Student: The target is the toxin component of a Fic family toxin-antitoxin system: MSQPDPHQPPRIDVPFLLHAAERLPGDPQVDDLGPLYAAVERMYARAMDRDIYSSPHLKAAALLQTLVKLPCLEHSNEAFAWHSAEAFLALSGHPLSYPPKDAVALVHDASAGSLGIARIARQLRDWTTT

The starting nanobody, numbered sequentially along its chain, is: EVQLVESGGGLVQAGGSLRLSCAASGFTFDRYAMGWYRQAPGKQRVVVASITAVGFTDYPDSVKGRFTISRDNAKNTVYLQMNSLKPEDTAVYYCAKGVGGFGGPLDHWGQGTQVTVSS

The predicted pose of the binder on its target:
């Protein structure tokens, strides 16, 4: 048995986010790398021997909020934030099903500062198909 | 076979409005990003609007606030609402299909529809 680790969640990094950005319409240029590193550091932040964002949905919410609030691309930052969060959840075994208008509204509300991490994560959990 | 058919172009006075339509066939429309390009005589095509499969939109500064892209997945149609038109908006407008739902290169486009804005 060469692969006995069914419980290690995948960990993403800045290269993962750069790949996600390359798939956006119009191939936006990265004009500020800082938010990419900040997003990864936030997702996996630990304090007092535990993850601050303890679930994949909390990590995805932290990723989404960071990227939409701290733009790193010349354009399409909302699409980038959503795509990155959805791709991370899919990679983590949590594919989403949602009305497209509601995903756009969620990202707009997160951008406007009206949603905290817990509320974003709850909505992502409610859209999880498994 | 992918087909994209633009309509709704024409002659309009500066400050006026037009709504372009693009009827799409030959692919699963709701899985792909769509866009509008324009090309003035002797110039390169430039993107003026894009919309992802999920519905996120984007625009260059030159048209932001004046142009609105939308899609109707039930009708396999993408639209470009153009308001406050200026003579520099005169061009052939092309509907285009992306390679995937989140974006990437646009790999197909239609024959175009002429928009002429007079002063």
């Amino acid at each position: 048995m060469s692969q006995p680790d069914p419980h290690q969640p995948p960990r993403i990094d800045v290269p993962f986010l750069l790949h996600a950005a390359e798939r956006l319409p119009g191939d936006p240029q990265v004009d500020d790398l800082g938010p990419l590193y900040a997003a990864v550091e936030r997702m996996y932040a630990r304090a007092m021997d535990r993850d601050i964002y303890s679930s994949p949905h909390l990590k995805a919410a932290a990723l989404l909020q960071t990227l939409v609030k701290l733009p790193c691309l010349e354009h399409s930052n909302e699409a980038f934030a959503w795509h990155s969060a959805e791709a991370f959840l899919a990679l983590s075994g949590h594919p989403l099903s949602y009305p497209p208008k509601d995903a756009v509204a969620l990202v707009h509300d997160a951008s406007a500062g009206s949603l905290g991490i817990a509320r974003i994560a709850r909505q992502l959990r409610d859209w999880t198909t498994t | 076979e992918v087909q994209l058919v633009e309509s709704g172009g024409g002659l309009v006075q500066a400050g006026g409005s037009l709504r372009l339509s693009c009827a799409a066939s030959g692919f699963t429309f709701d899985r792909y990003a769509m866009g509008w390009y324009r090309q003035a005589p002797g110039k390169q095509r430039v993107v003026v609007a894009s919309i992802t499969a999920v519905g996120f939109t984007d625009y260059p500064d030159s048209v932001k606030g004046r142009f609105t892209i939308s899609r109707d997945n039930a009708k396999n149609t993408v639209y470009l609402q153009m308001n406050s038109l200026k003579p520099e908006d005169t061009a052939v407008y092309y509907c285009a299909k992306g390679v995937g739902g989140f974006g990437g290169p646009l790999d197909h486009w239609g024959q175009g529809t002429q928009v002429t804005v007079s002063s």

Tutor: All structures and outcomes here are computed predictions, untested by experiment.

Student: The first step replaces V with L at position 54, in the binder's CDR2. V54 rests against target Y98 and P100. What happens?

Tutor: Predicted binding is weaker, and the binder has no reliable placement. The longer leucine may fit this spot poorly.

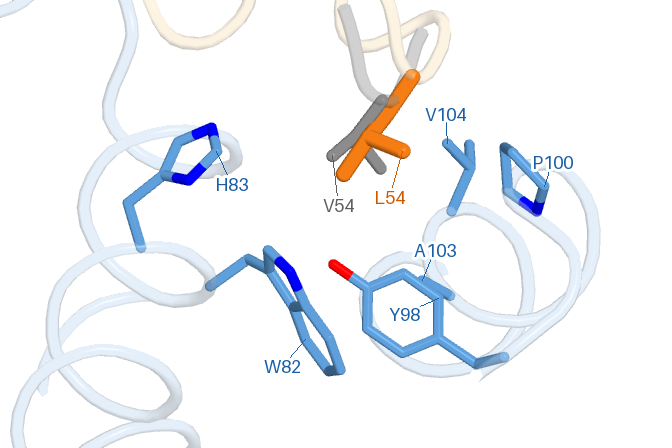
V to L at position 54, with the old side chain gray, the new one orange and target residues, including Y98 and P100, blue. Dashes in these pictures mark polar contacts in a single prediction; the text goes by what most predictions agree on, which may be fewer bonds.

Student: Binder D58 touches target H75 and S76, hydrogen bonding to S76. What about D to L at position 58?

Tutor: It is predicted to bind more weakly. The pose is uncertain, but leucine's side chain cannot hydrogen bond, which probably matters beside this polar loop.

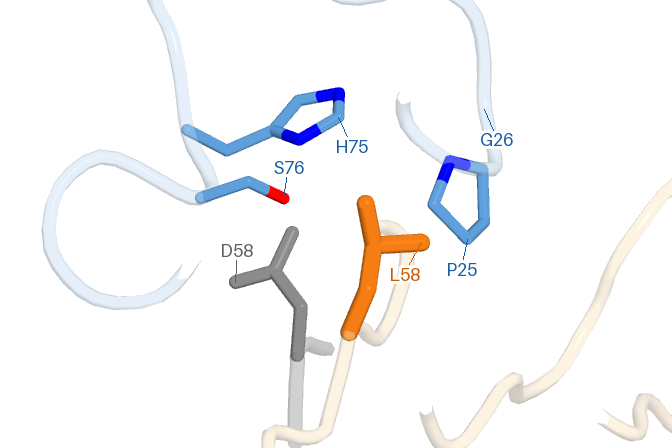
D to L at position 58, near target H75 and S76.

Student: And T to D at position 52, where threonine lies against target P25?

Tutor: Predicted binding weakens, with no dependable pose. A charge may be unwelcome beside the nonpolar proline ring.

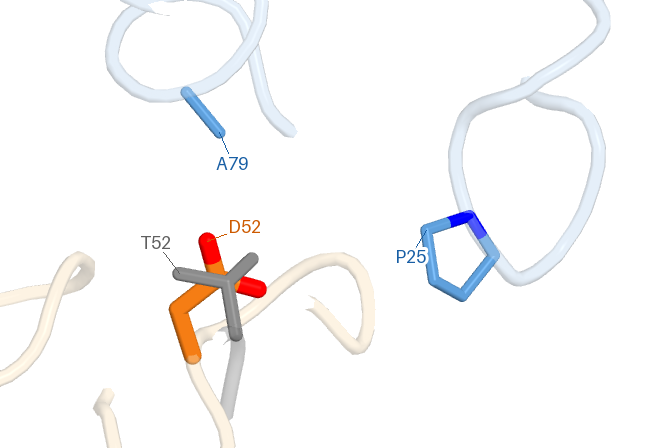
T to D at position 52, near target P25 and A79.

Student: What does T to A at position 52 do at that same contact?

Tutor: Again predicted binding is weaker and placement uncertain. Charge cannot explain both results, so threonine's branched shape or hydroxyl may matter.

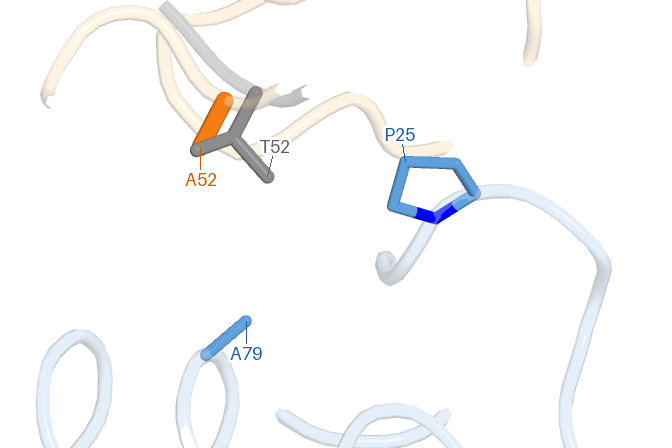
T to A at position 52, near target P25 and A79.

Student: In CDR3, take V to D at position 99 with F to L at position 102. V99 has no lasting target contact, and F102 meets target H83.

Tutor: Predicted binding is stronger, and both replacements enter the working design. L102 still meets H83, while D99 makes no consistent contact. Leucine may fit better, but neither replacement can be credited alone.

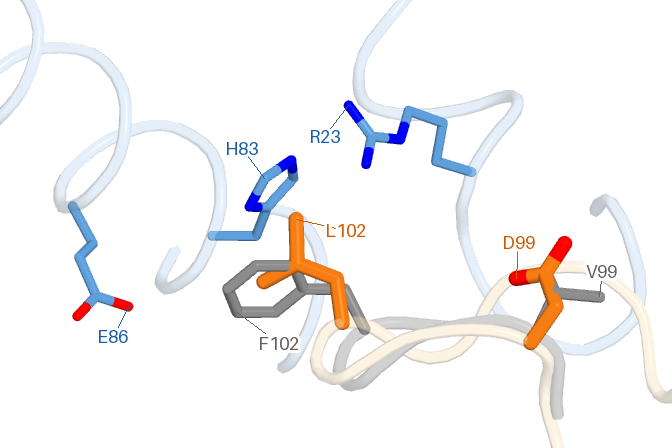
V to D at position 99 and F to L at position 102, near target R23, H83 and E86.

Student: Next is G to Y at position 104. The glycine's backbone hydrogen bonds to that of target R23.

Tutor: This is predicted to bind more tightly and is kept. Y104 preserves that bond and lies against target R23, G26 and D27, added surface that plausibly helps. Binder V54 also gains target W82 and binder L102 gains R23, though binder D58 stops packing against S76.

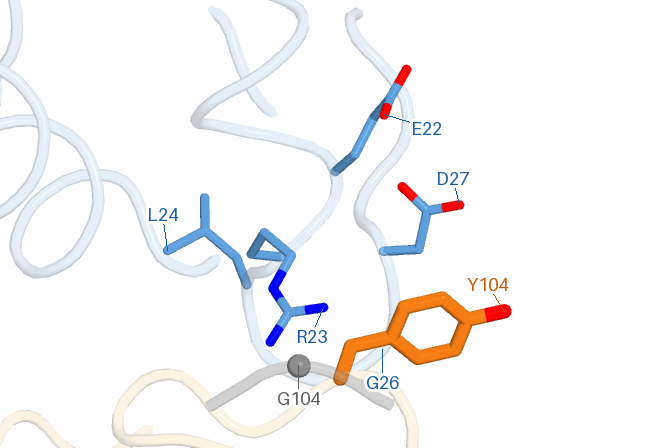
G to Y at position 104, near target R23, G26 and D27.

Student: What about Y to A at position 104, removing that ring, together with D to S at position 30, a CDR1 site without regular target contact?

Tutor: Predicted binding is weaker. Neither new residue holds a contact, and binder D58 loses its hydrogen bond to target S76. Lost tyrosine packing may contribute, but either replacement could be responsible.

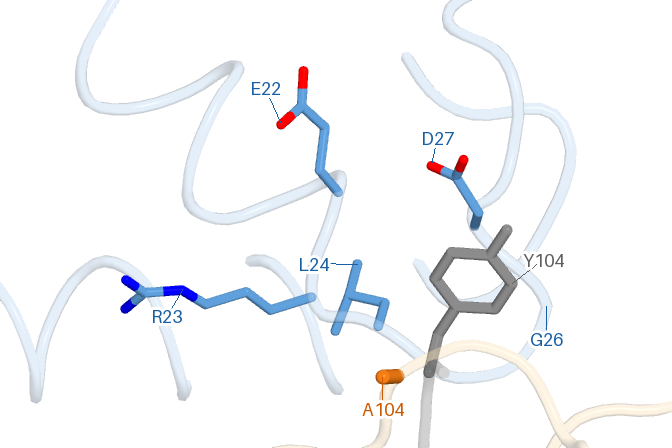
Y to A at position 104, near target R23, G26 and D27.

Student: And D to S at position 30 alone?

Tutor: That is also predicted to bind more weakly. S30 stays off the target. Binder D58 regains packing with target S76, and target L24 trades binder L102 for Y104, but these shifts offer no clear explanation.

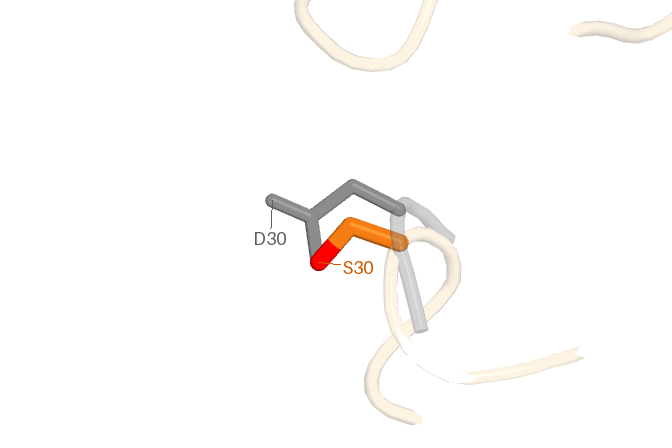
D to S at position 30, with no target residue close enough to draw.

Student: Binder G101 has no stable contact either. What of G to S at position 101?

Tutor: Predicted binding is essentially unchanged, so the working design keeps glycine. Serine finds no partner, which may be why it matters little.

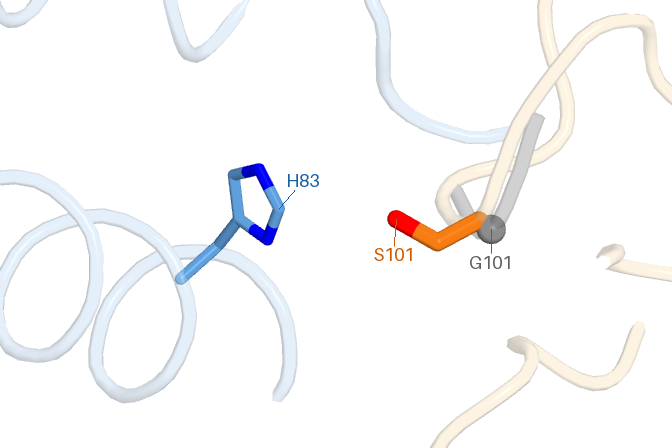
G to S at position 101, near target H83.

Student: Binder V54 now touches target W82, Y98 and P100. How does V to M at position 54 fare?

Tutor: Predicted binding is much weaker, without a trustworthy pose. Together with the leucine result, this suggests a site suited to a short, branched side chain.

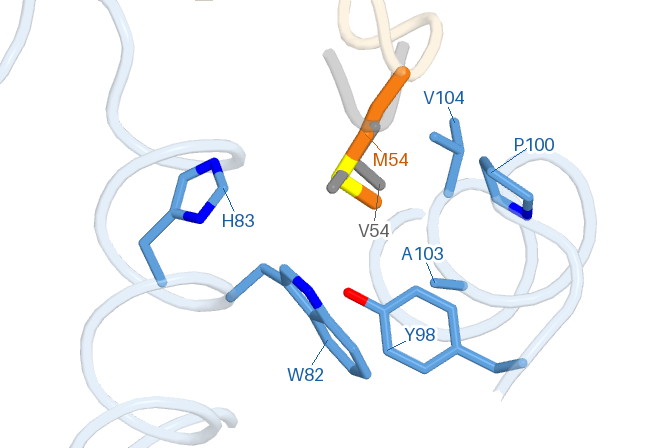
V to M at position 54, near target W82, Y98 and P100.

Student: Binder F56 sits among target E78, A79, W82, V104 and V107. What about F to I at position 56?

Tutor: It is predicted to bind far more weakly and cannot be placed reliably. Isoleucine is hydrophobic, but probably cannot cover this helical patch as a flat ring does.

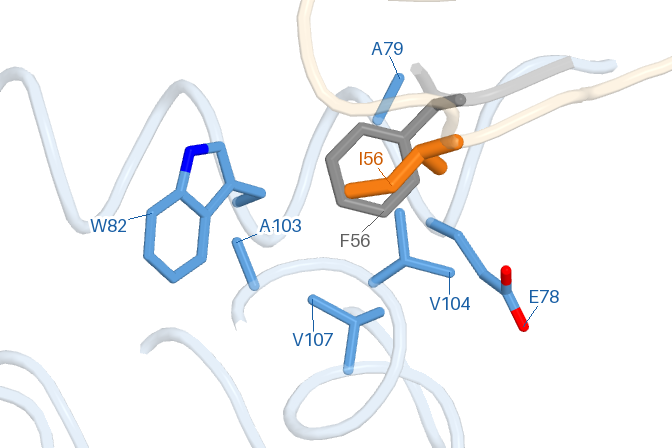
F to I at position 56, near target A79, W82, V104 and V107.

Student: Now combine D to S at position 30, Y to A at position 104 and P to K at position 105. D30 lacks a contact, Y104 meets target R23, G26 and D27, and P105 only grazes R23.

Tutor: Predicted binding is stronger, and all three join the working design. A104 touches R23 and forms a backbone hydrogen bond with G26, while S30 and K105 hold no contact. The binder loses S50's packing with target P25, D58's hydrogen bond to S76, and a salt bridge D99 has meanwhile formed with R23.

Since the first two replacements weaken predicted binding without the third, position 105 makes the difference in this combination. Removing proline may let the loop settle differently, though lysine's charge could also matter.

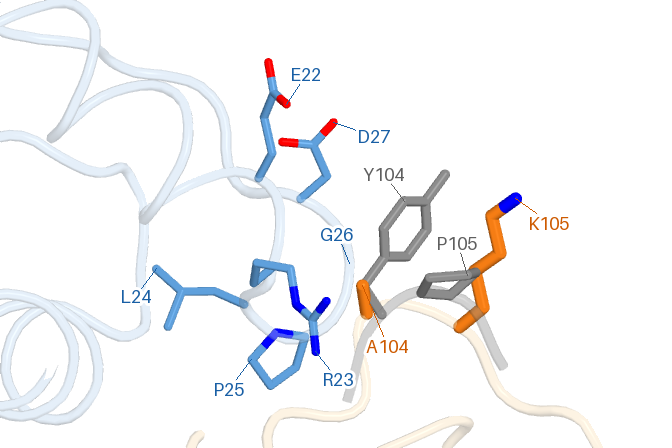
Y to A at position 104 and P to K at position 105, near target R23, P25 and G26.

Student: Another step joins T to A at position 52, F to H at position 56 and A to Y at position 104. T52 brushes target P25 and A79, F56 covers the W82 patch, and A104 engages R23 and G26.

Tutor: Predicted binding is far weaker, with no credible pose. The smaller, more polar histidine may suit that patch badly, and alanine at 52 is already unfavorable alone, but the effects cannot be separated.

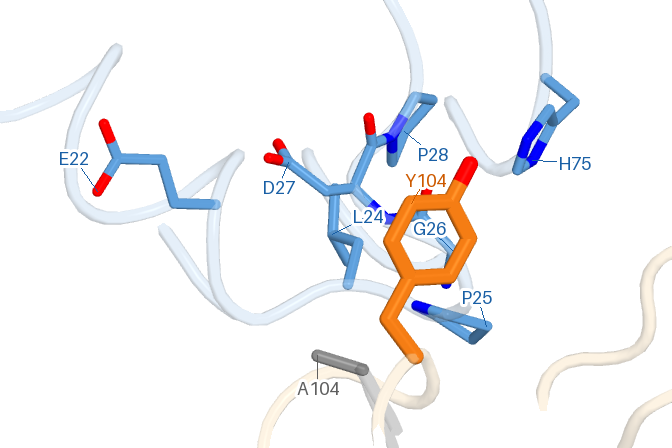
A to Y at position 104, with the variant laid onto the earlier pose near target L24, G26 and D27.

Student: What about just F to L at position 56, on that same patch?

Tutor: It is predicted to bind much more weakly, and its placement is unresolved. As with isoleucine, hydrophobicity seems insufficient without phenylalanine's size and shape.

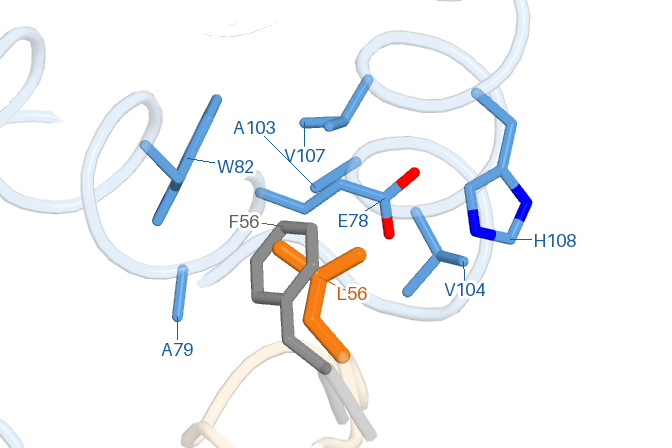
F to L at position 56, near target A79, W82, V104 and V107.

Student: And R to S at position 31, in CDR1, where arginine has no persistent target contact?

Tutor: Predicted binding is stronger, so the replacement is kept. S31 has no such contact either, and the interface does not explain the gain.

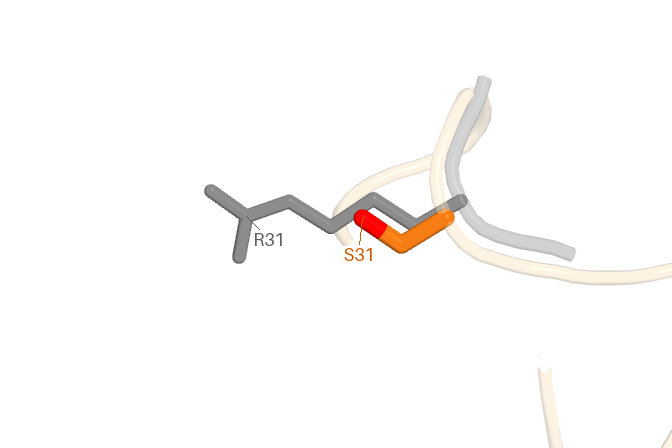
R to S at position 31, with no target residue close enough to draw.

Student: Binder G103 lightly touches target R23, L24, P25 and G26. What does G to K at position 103 do?

Tutor: It makes predicted binding far weaker. K103 forms a salt bridge with target D27, but its neighbors rearrange. Binder L102 loses target L24 and H83 and takes over a backbone bond to R23 from binder A104, which now meets P25. Glycine probably permits a loop shape worth more than the new charge pair.

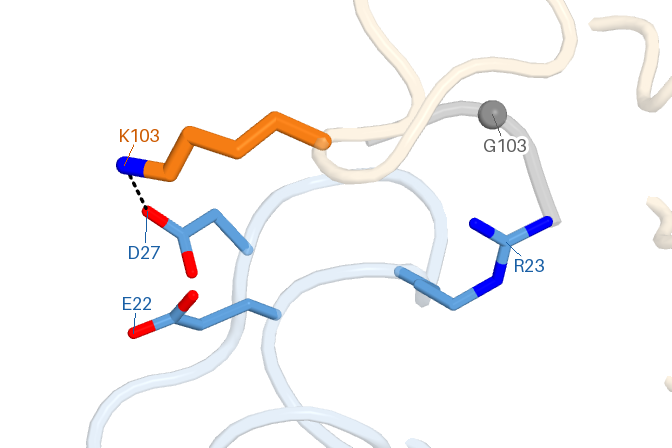
G to K at position 103, with the old binder laid onto the new pose near target E22, R23 and D27.

Student: Which design is best overall?

Tutor: The working design that gains S31: EVQLVESGGGLVQAGGSLRLSCAASGFTFSSYAMGWYRQAPGKQRVVVASITAVGFTDYPDSVKGRFTISRDNAKNTVYLQMNSLKPEDTAVYYCAKGDGGLGAKLDHWGQGTQVTVSS

It differs from the start by S30, S31, D99, L102, A104 and K105. It is predicted to bind far more tightly, with a confidently modelled interface.

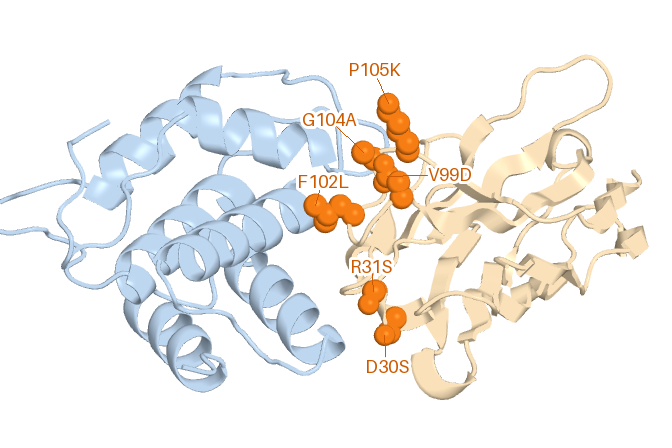
The final complex, with the target pale blue, the binder pale orange and side chains that differ from the start as orange spheres.

Student: So what does this target want from a binder?

Tutor: In CDR2, the predictions favor phenylalanine at 56 against target E78, A79, W82, V104 and V107, and compact valine at 54 against target W82, Y98 and P100. They also favor threonine at 52 beside target P25, and polar aspartate at 58, which ends up hydrogen bonded to target H75.

In CDR3, they favor leucine at 102 against target R23, L24 and H83, glycine at 103, and backbone hydrogen bonds from 104 to target R23 and G26. Alanine serves at 104 when lysine replaces proline at 105.

They disfavor longer side chains at 54, aliphatic substitutes at 56, alanine or aspartate at 52, leucine at 58, and lysine at 103, even though it offers a salt bridge.